# A minibinder at the surface of RimM

The starting design is a 67-residue, three-helix minibinder that lays its first two helices against strands and loops of the ribosome maturation factor RimM, from the FCB group of bacteria.

Target sequence: MEISDLISIGVIKKVIGNGGIISAIPDTSFPEDFLTIPEVFIVFPDETVRFETIDTIELKNKKYLIKFMNVNSKKEAQQMINAHIMIAEDMLPPLKEDEYYPIQFVEYEVHTKTGEFVGIVSDILSTAGQEILIIPKEDKEIMIPFCDAFIEKVDNENKKIVINPIEGLLDAY

Starting design: PNFDQLLAIKEFIGALPKMPDERKKKGIRYLSHIVESEAFKNFEDEDEERLAKYTRALLEIVKKEAQ

A model of the two together, with the target as the first chain:
Amino acid sequence: MEISDLISIGVIKKVIGNGGIISAIPDTSFPEDFLTIPEVFIVFPDETVRFETIDTIELKNKKYLIKFMNVNSKKEAQQMINAHIMIAEDMLPPLKEDEYYPIQFVEYEVHTKTGEFVGIVSDILSTAGQEILIIPKEDKEIMIPFCDAFIEKVDNENKKIVINPIEGLLDAY
Amino acid sequence: PNFDQLLAIKEFIGALPKMPDERKKKGIRYLSHIVESEAFKNFEDEDEERLAKYTRALLEIVKKEAQ
Repeated sequence: MEISDLISIGVIKKVIGNGGIISAIPDTSFPEDFLTIPEVFIVFPDETVRFETIDTIELKNKKYLIKFMNVNSKKEAQQMINAHIMIAEDMLPPLKEDEYYPIQFVEYEVHTKTGEFVGIVSDILSTAGQEILIIPKEDKEIMIPFCDAFIEKVDNENKKIVINPIEGLLDAY
Repeated sequence: PNFDQLLAIKEFIGALPKMPDERKKKGIRYLSHIVESEAFKNFEDEDEERLAKYTRALLEIVKKEAQ
């Protein structure tokens, strides 16, 4: 399993207590979607990969609290600090009837909320919980996170996405 | 940028290590332009300032690991 085939859902930052519980910051736009997964990959800064089974997981104060089945001491948990919690792409929840994968947005027009035409989506980069719209500009690209912070409206009938950009977002680089 | 936009940029940076090398390099170049700009500095809100500082630091870590 290549690391490039995995989707990050959080980063381990703290150890809680002496029994092996860790606290992780979610790095997904949909952290609640992952509260029922049974198993994850732990990817360390040196790119070492471990497979871990989840005993308990809960979301409190915008952080994951996780007890791994085979991590039972403060010392063991401390070794995991700064490691990424990742899942395989095929572990994504199945789509509901009204949901869609972002790949369908290829060829959609992107406009700002003030009406400025930005460009046409050529590709989508998919990550765990965040998709990035790719808009080519000559030999460079504009990269827009597909999330409520930047997306004002998706008009599927007219194949149009309306964005609310920040300074620099529309400068291809 | 507001707090949620800062958080979205941080999440984008956090996704870079998983990307193929060419994609990662392009993302680093693009995000450096945004994160190193004057718009990403000197926030009046303490939470936004803290998040912006963390976001800049995270990008530096990702840059170093990509070398």

On binder helix 1, Q5 and I9 rest against target F150 and I166, while F12 covers target I132 and M143. On helix 2, R23 forms a salt bridge with target E141, Y30 hydrogen-bonds to the target backbone, and I34 meets target G168 and L169.

All structures and outcomes here come from computer modelling, not from laboratory measurement. Each mutant is made from, and compared with, the running best, initially the starting design. Residues belong to the binder unless marked as the target's.

## The surface around target M143 and L169

What happens when helix 1 takes F3Y, F12R and G14Q?

Prediction: Computed binding goes down sharply, and the mutant has no reliable placement. F3 and G14 have no steady target contact to lose, so suspicion falls on F12R, which brings a charge to nonpolar target I132 and M143.

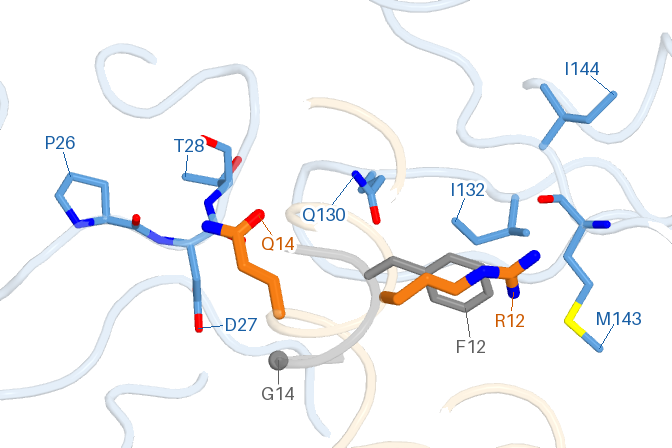
F12R and G14Q are overlaid on the earlier pose with target Q130, I132 and M143, old side chains in gray, new ones in orange and target residues in blue. Here and below, any dashes link polar atoms that lie close in one sampled model; the discussion ignores those that don't recur across predictions.

How do E11I, F12N and R29A fare?

Prediction: This is a far poorer predicted binder, with an uncertain pose. E11 and R29 only graze the target beforehand. The likelier cost is trading the buried surface of the F12 ring for a small, polar asparagine.

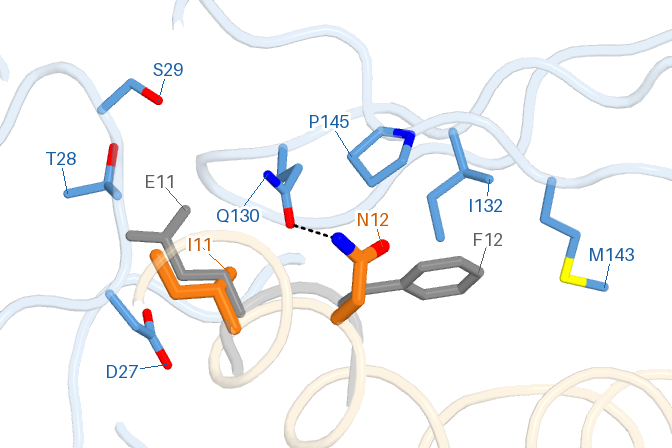
F12N and E11I are shown with target Q130, I132, M143 and P145.

What follows from E11Y, K26H and Y30V?

Prediction: Predicted affinity decreases, and no dependable pose emerges. Y30 lies against target I142, M143 and L169, bonding to the backbone of the last two. Valine lacks both its reach and its hydroxyl, though the other swaps may contribute.

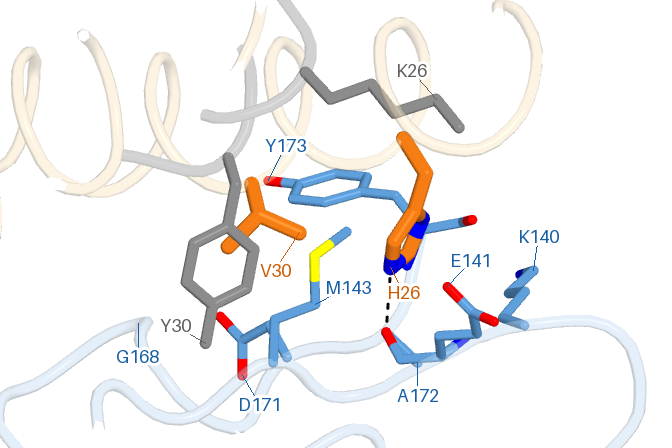
Y30V and K26H appear with target E141, M143, D171 and Y173.

What do A15V, K26L and I34R do?

Prediction: They are predicted to destabilize the complex severely, leaving its geometry unclear. Arginine may fit poorly where the compact, nonpolar I34 meets target G168 and L169, but that swap is not tested alone.

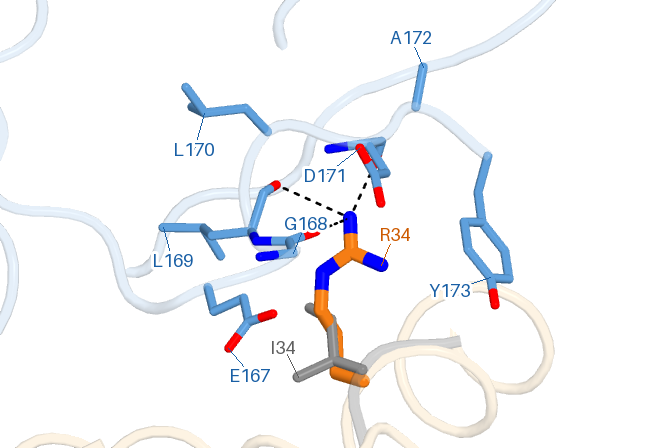
I34R is shown with target residues E167 through Y173.

How does helix 2 respond to R29E and Y30K?

Prediction: Predicted affinity increases, and both swaps enter the running best. K30 keeps tyrosine's contact with target M143 and its backbone bond to target L169. It trades the bond to target M143 for one to the backbone of target D171, and reaches target Y173. Lysine plausibly suits the site because its flexible carbon chain can pack while its amine seeks backbone oxygens. E29 settles against target Y173, which R29 only brushes, and R23 gains a salt bridge to target D123, although Q5 loses its bond to target N164. Neither swap can claim the gain alone.

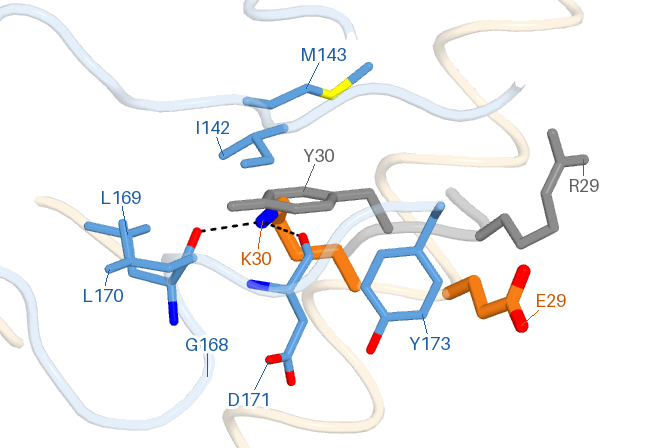
Y30K and R29E appear with target M143, L169, D171 and Y173.

## Along the two binding helices

What is the effect of F12L, H33K and I34V?

Prediction: Computed binding drops steeply, with no trustworthy pose. Leucine and valine stay nonpolar but shrink two packing side chains, while H33K removes a ring from beside target Y173. Size and shape may therefore matter as well as hydrophobicity.

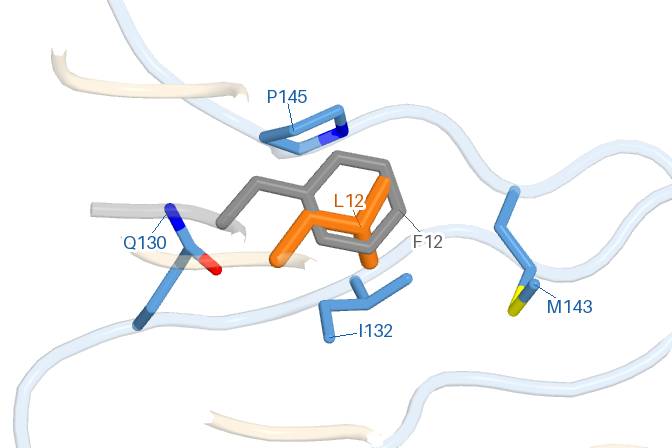
F12L is shown with target Q130, I132, M143 and P145.

Where do A15E and G27A leave the design?

Prediction: Predicted affinity is essentially unchanged, and the mutant is not kept. Where A15 touches target Q130, E15 hydrogen-bonds to target T127. Position 27 still only skims target M143. Gains may be offset by losses, including the K26 contact with target E141.

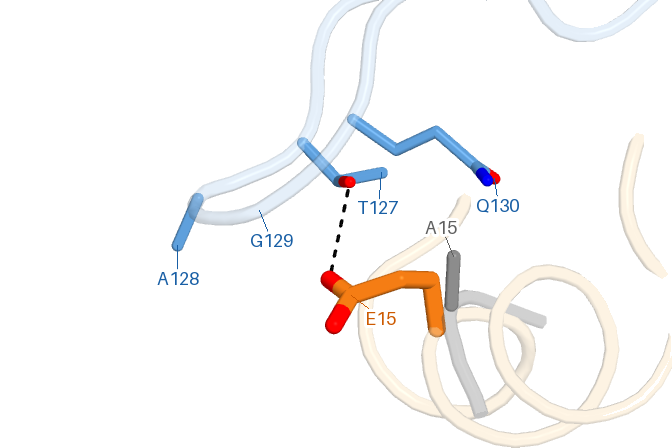
A15E appears with target T127, A128, G129 and Q130.

What comes of K26L, E29V and K30R?

Prediction: The swaps are predicted to diminish binding greatly, and the mutant cannot be placed with confidence. All three original residues touch target Y173, and both lysines bond to the target backbone. Leucine's side chain cannot make such bonds, and arginine's broader tip may not substitute for lysine's.

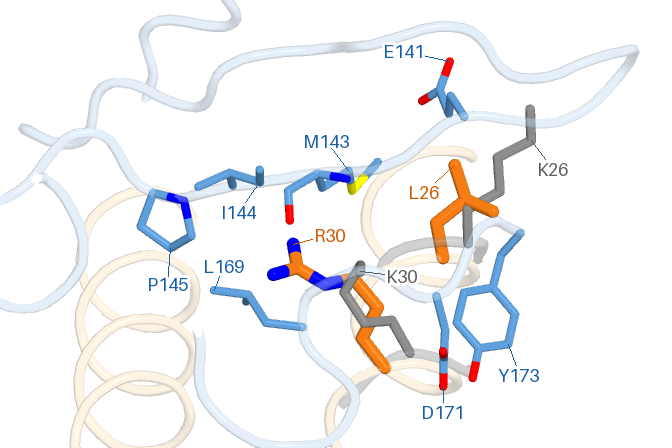
K30R and K26L are overlaid on the earlier pose with target E141, M143, D171 and Y173.

How do Q5L and R23P affect the complex?

Prediction: Predicted affinity decreases sharply, and the pose becomes doubtful. Leucine lacks the amide with which Q5 can bond to the backbone of target A149. Proline cannot replace R23's salt bridges to target D123 and E141, and may distort helix 2. Either could explain the loss.

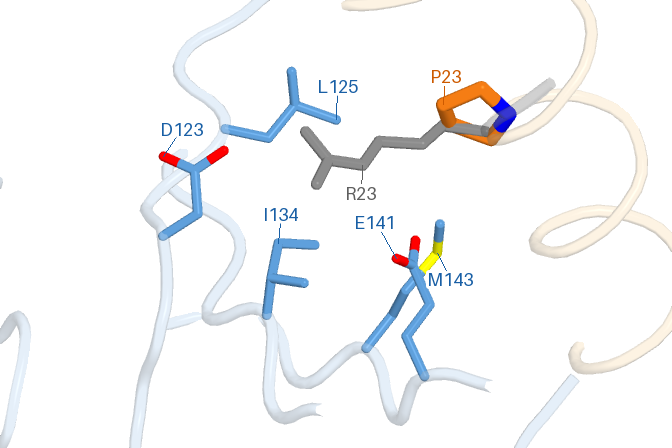
R23P is overlaid on the earlier pose with target D123, L125, I134 and E141.

What about K26Q with H33F?

Prediction: The result is a much poorer predicted binder, without a settled pose. Glutamine removes a positive charge beside target E141, and phenylalanine removes hydrogen-bonding capacity beside target Y173. Their shares of the loss cannot be separated.

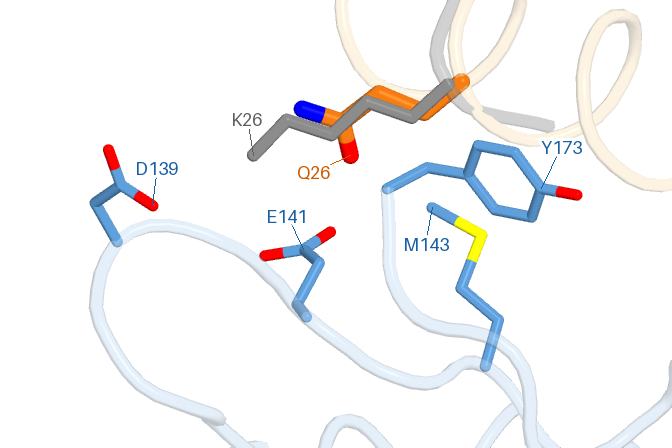
K26Q is overlaid on the earlier pose with target D139, E141, M143 and Y173.

What happens with K30Y and A39M?

Prediction: Computed binding goes far down, and no clear arrangement is found. K30's amine is lost, but the starting design docks with tyrosine here, so that seems an incomplete explanation. Tyrosine may be less suitable beside E29, or methionine may crowd the spot where A39 meets target E167.

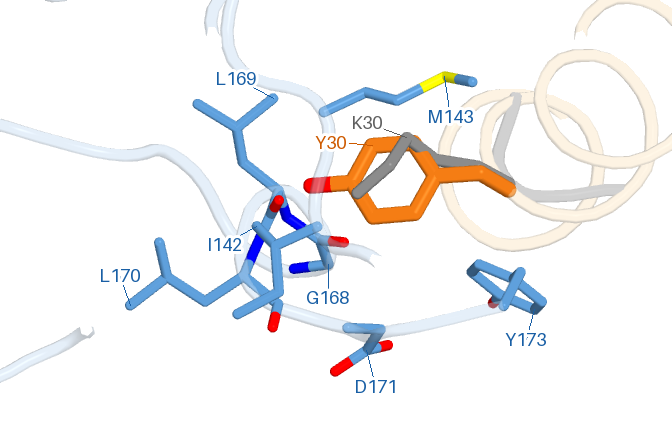
K30Y is overlaid on the earlier pose with target M143, L169, D171 and Y173.

## The target strands around L125 and I132

How do F12W, K18N and G27A change things?

Prediction: They are predicted to boost binding, and all three join the running best. W12 covers target I132, M143 and P145, as F12 does, and its larger ring may fill the patch more fully. Whereas K18 hardly reaches the target, N18 rests on target A128 and bonds through its backbone to target T127. A27 remains marginal beside target M143, and Q5 regains its bond to target N164. No single swap is isolated as the cause.

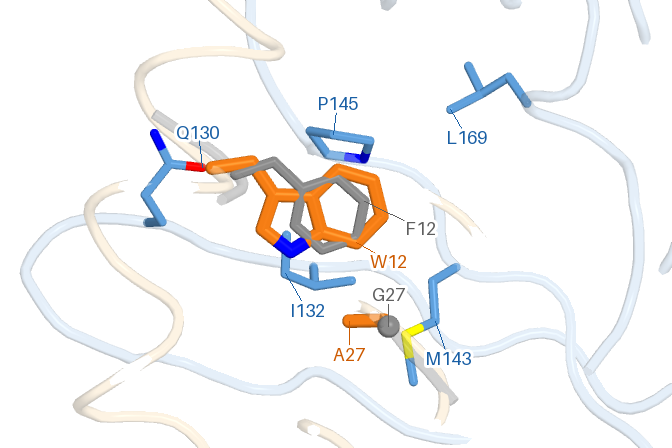
F12W and G27A appear with target I132, M143, P145 and L169.

What do I9L, M19R and S37T bring?

Prediction: Predicted affinity decreases. L9 keeps target F150 but loses target I166, suggesting that side-chain branching matters here. R19 still lies on target L125, yet neighbouring N18 loses both its contacts. The closer contact of T37 with target E167 apparently does not compensate.

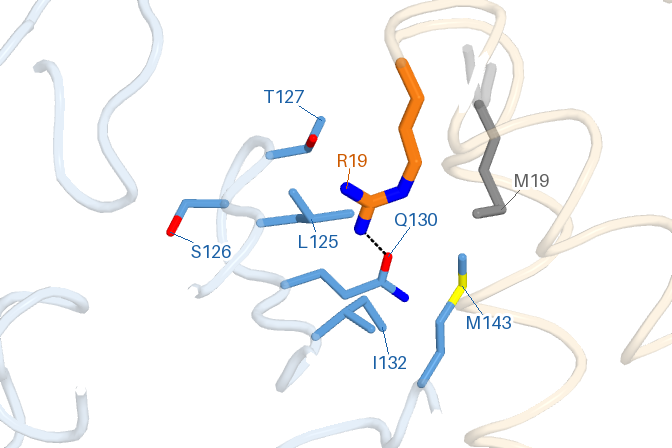
M19R is shown with target L125, S126, T127 and I132.

How does the pair W12F and M19I fare?

Prediction: It is predicted to destabilize the complex. F12 touches the same three target residues as W12, with a smaller ring. I19 only grazes target L125, where methionine packs, and N18 again lets go. Both mutants that replace M19 share that loss, hinting that methionine helps seat this loop.

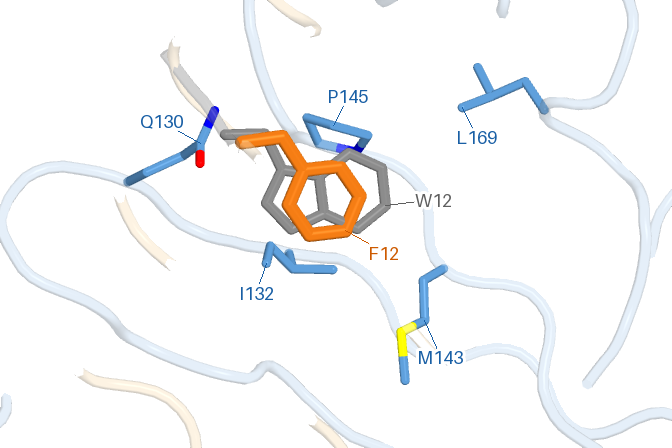
W12F appears with target Q130, I132, M143 and P145.

## The outer and inner faces of the helices

What results from S32T and K64E?

Prediction: Computed binding goes up, and both swaps are carried into the running best. Neither position has a steady target contact before or after, so the contacts do not explain the gain.

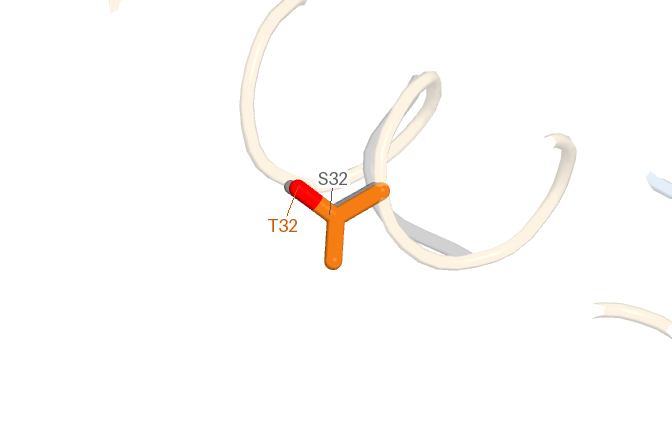
S32T is shown with no target residue near enough to draw.

What is the outcome of E11Q and K30D?

Prediction: Predicted affinity decreases greatly, with no convincing pose. E11 only brushes target Q130, making K30D the likelier cause. Short, negative aspartate cannot donate lysine's hydrogen bonds to the backbone of target L169 and D171.

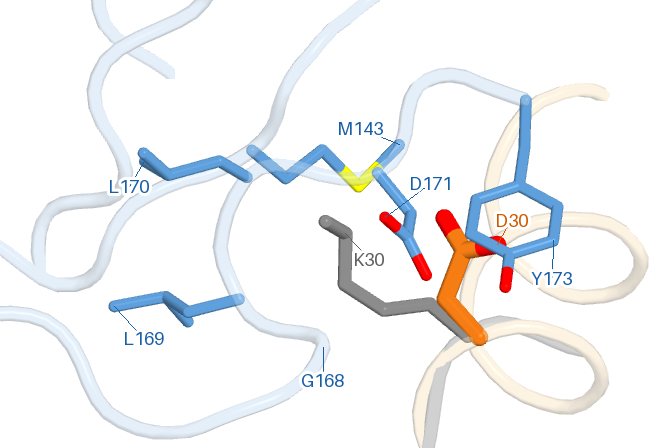
K30D is overlaid on the earlier pose with target M143, L169, D171 and Y173.

## The whole interface

The overall best design carries F12W, K18N, G27A, R29E, Y30K, S32T and K64E. It is a far better predicted binder than the start, with a confidently modelled interface.

Final design: PNFDQLLAIKEWIGALPNMPDERKKKAIEKLTHIVESEAFKNFEDEDEERLAKYTRALLEIVKEEAQ

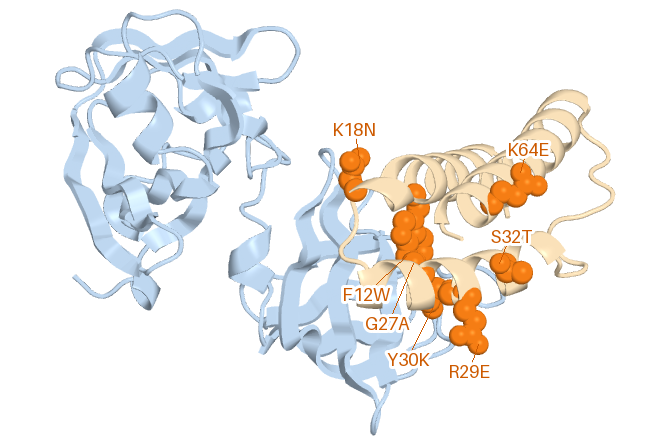
The final complex shows the target in pale blue and the binder in pale orange, with side chains that differ from the start as orange spheres.

On helix 1, the predictions favor a large aromatic at position 12, tryptophan in the best design, over target I132, M143 and P145. They also favor Q5 for backbone hydrogen bonds, I9 against target F150 and I166, and N18 followed by M19 beside target L125 to A128.

On helix 2, they favor long, positive side chains: R23 and K26 at the target's acidic residues, and K30 reaching the backbone of target L169 and D171. E29 and H33 meet target Y173, and I34 supplies nonpolar packing on target G168 and L169.

Because the swaps come in groups, the cautions are inferences. The predictions argue against smaller, polar or charged residues at position 12, short side chains at 30, proline at 23, losing lysine at 26, and shrinking or charging position 34.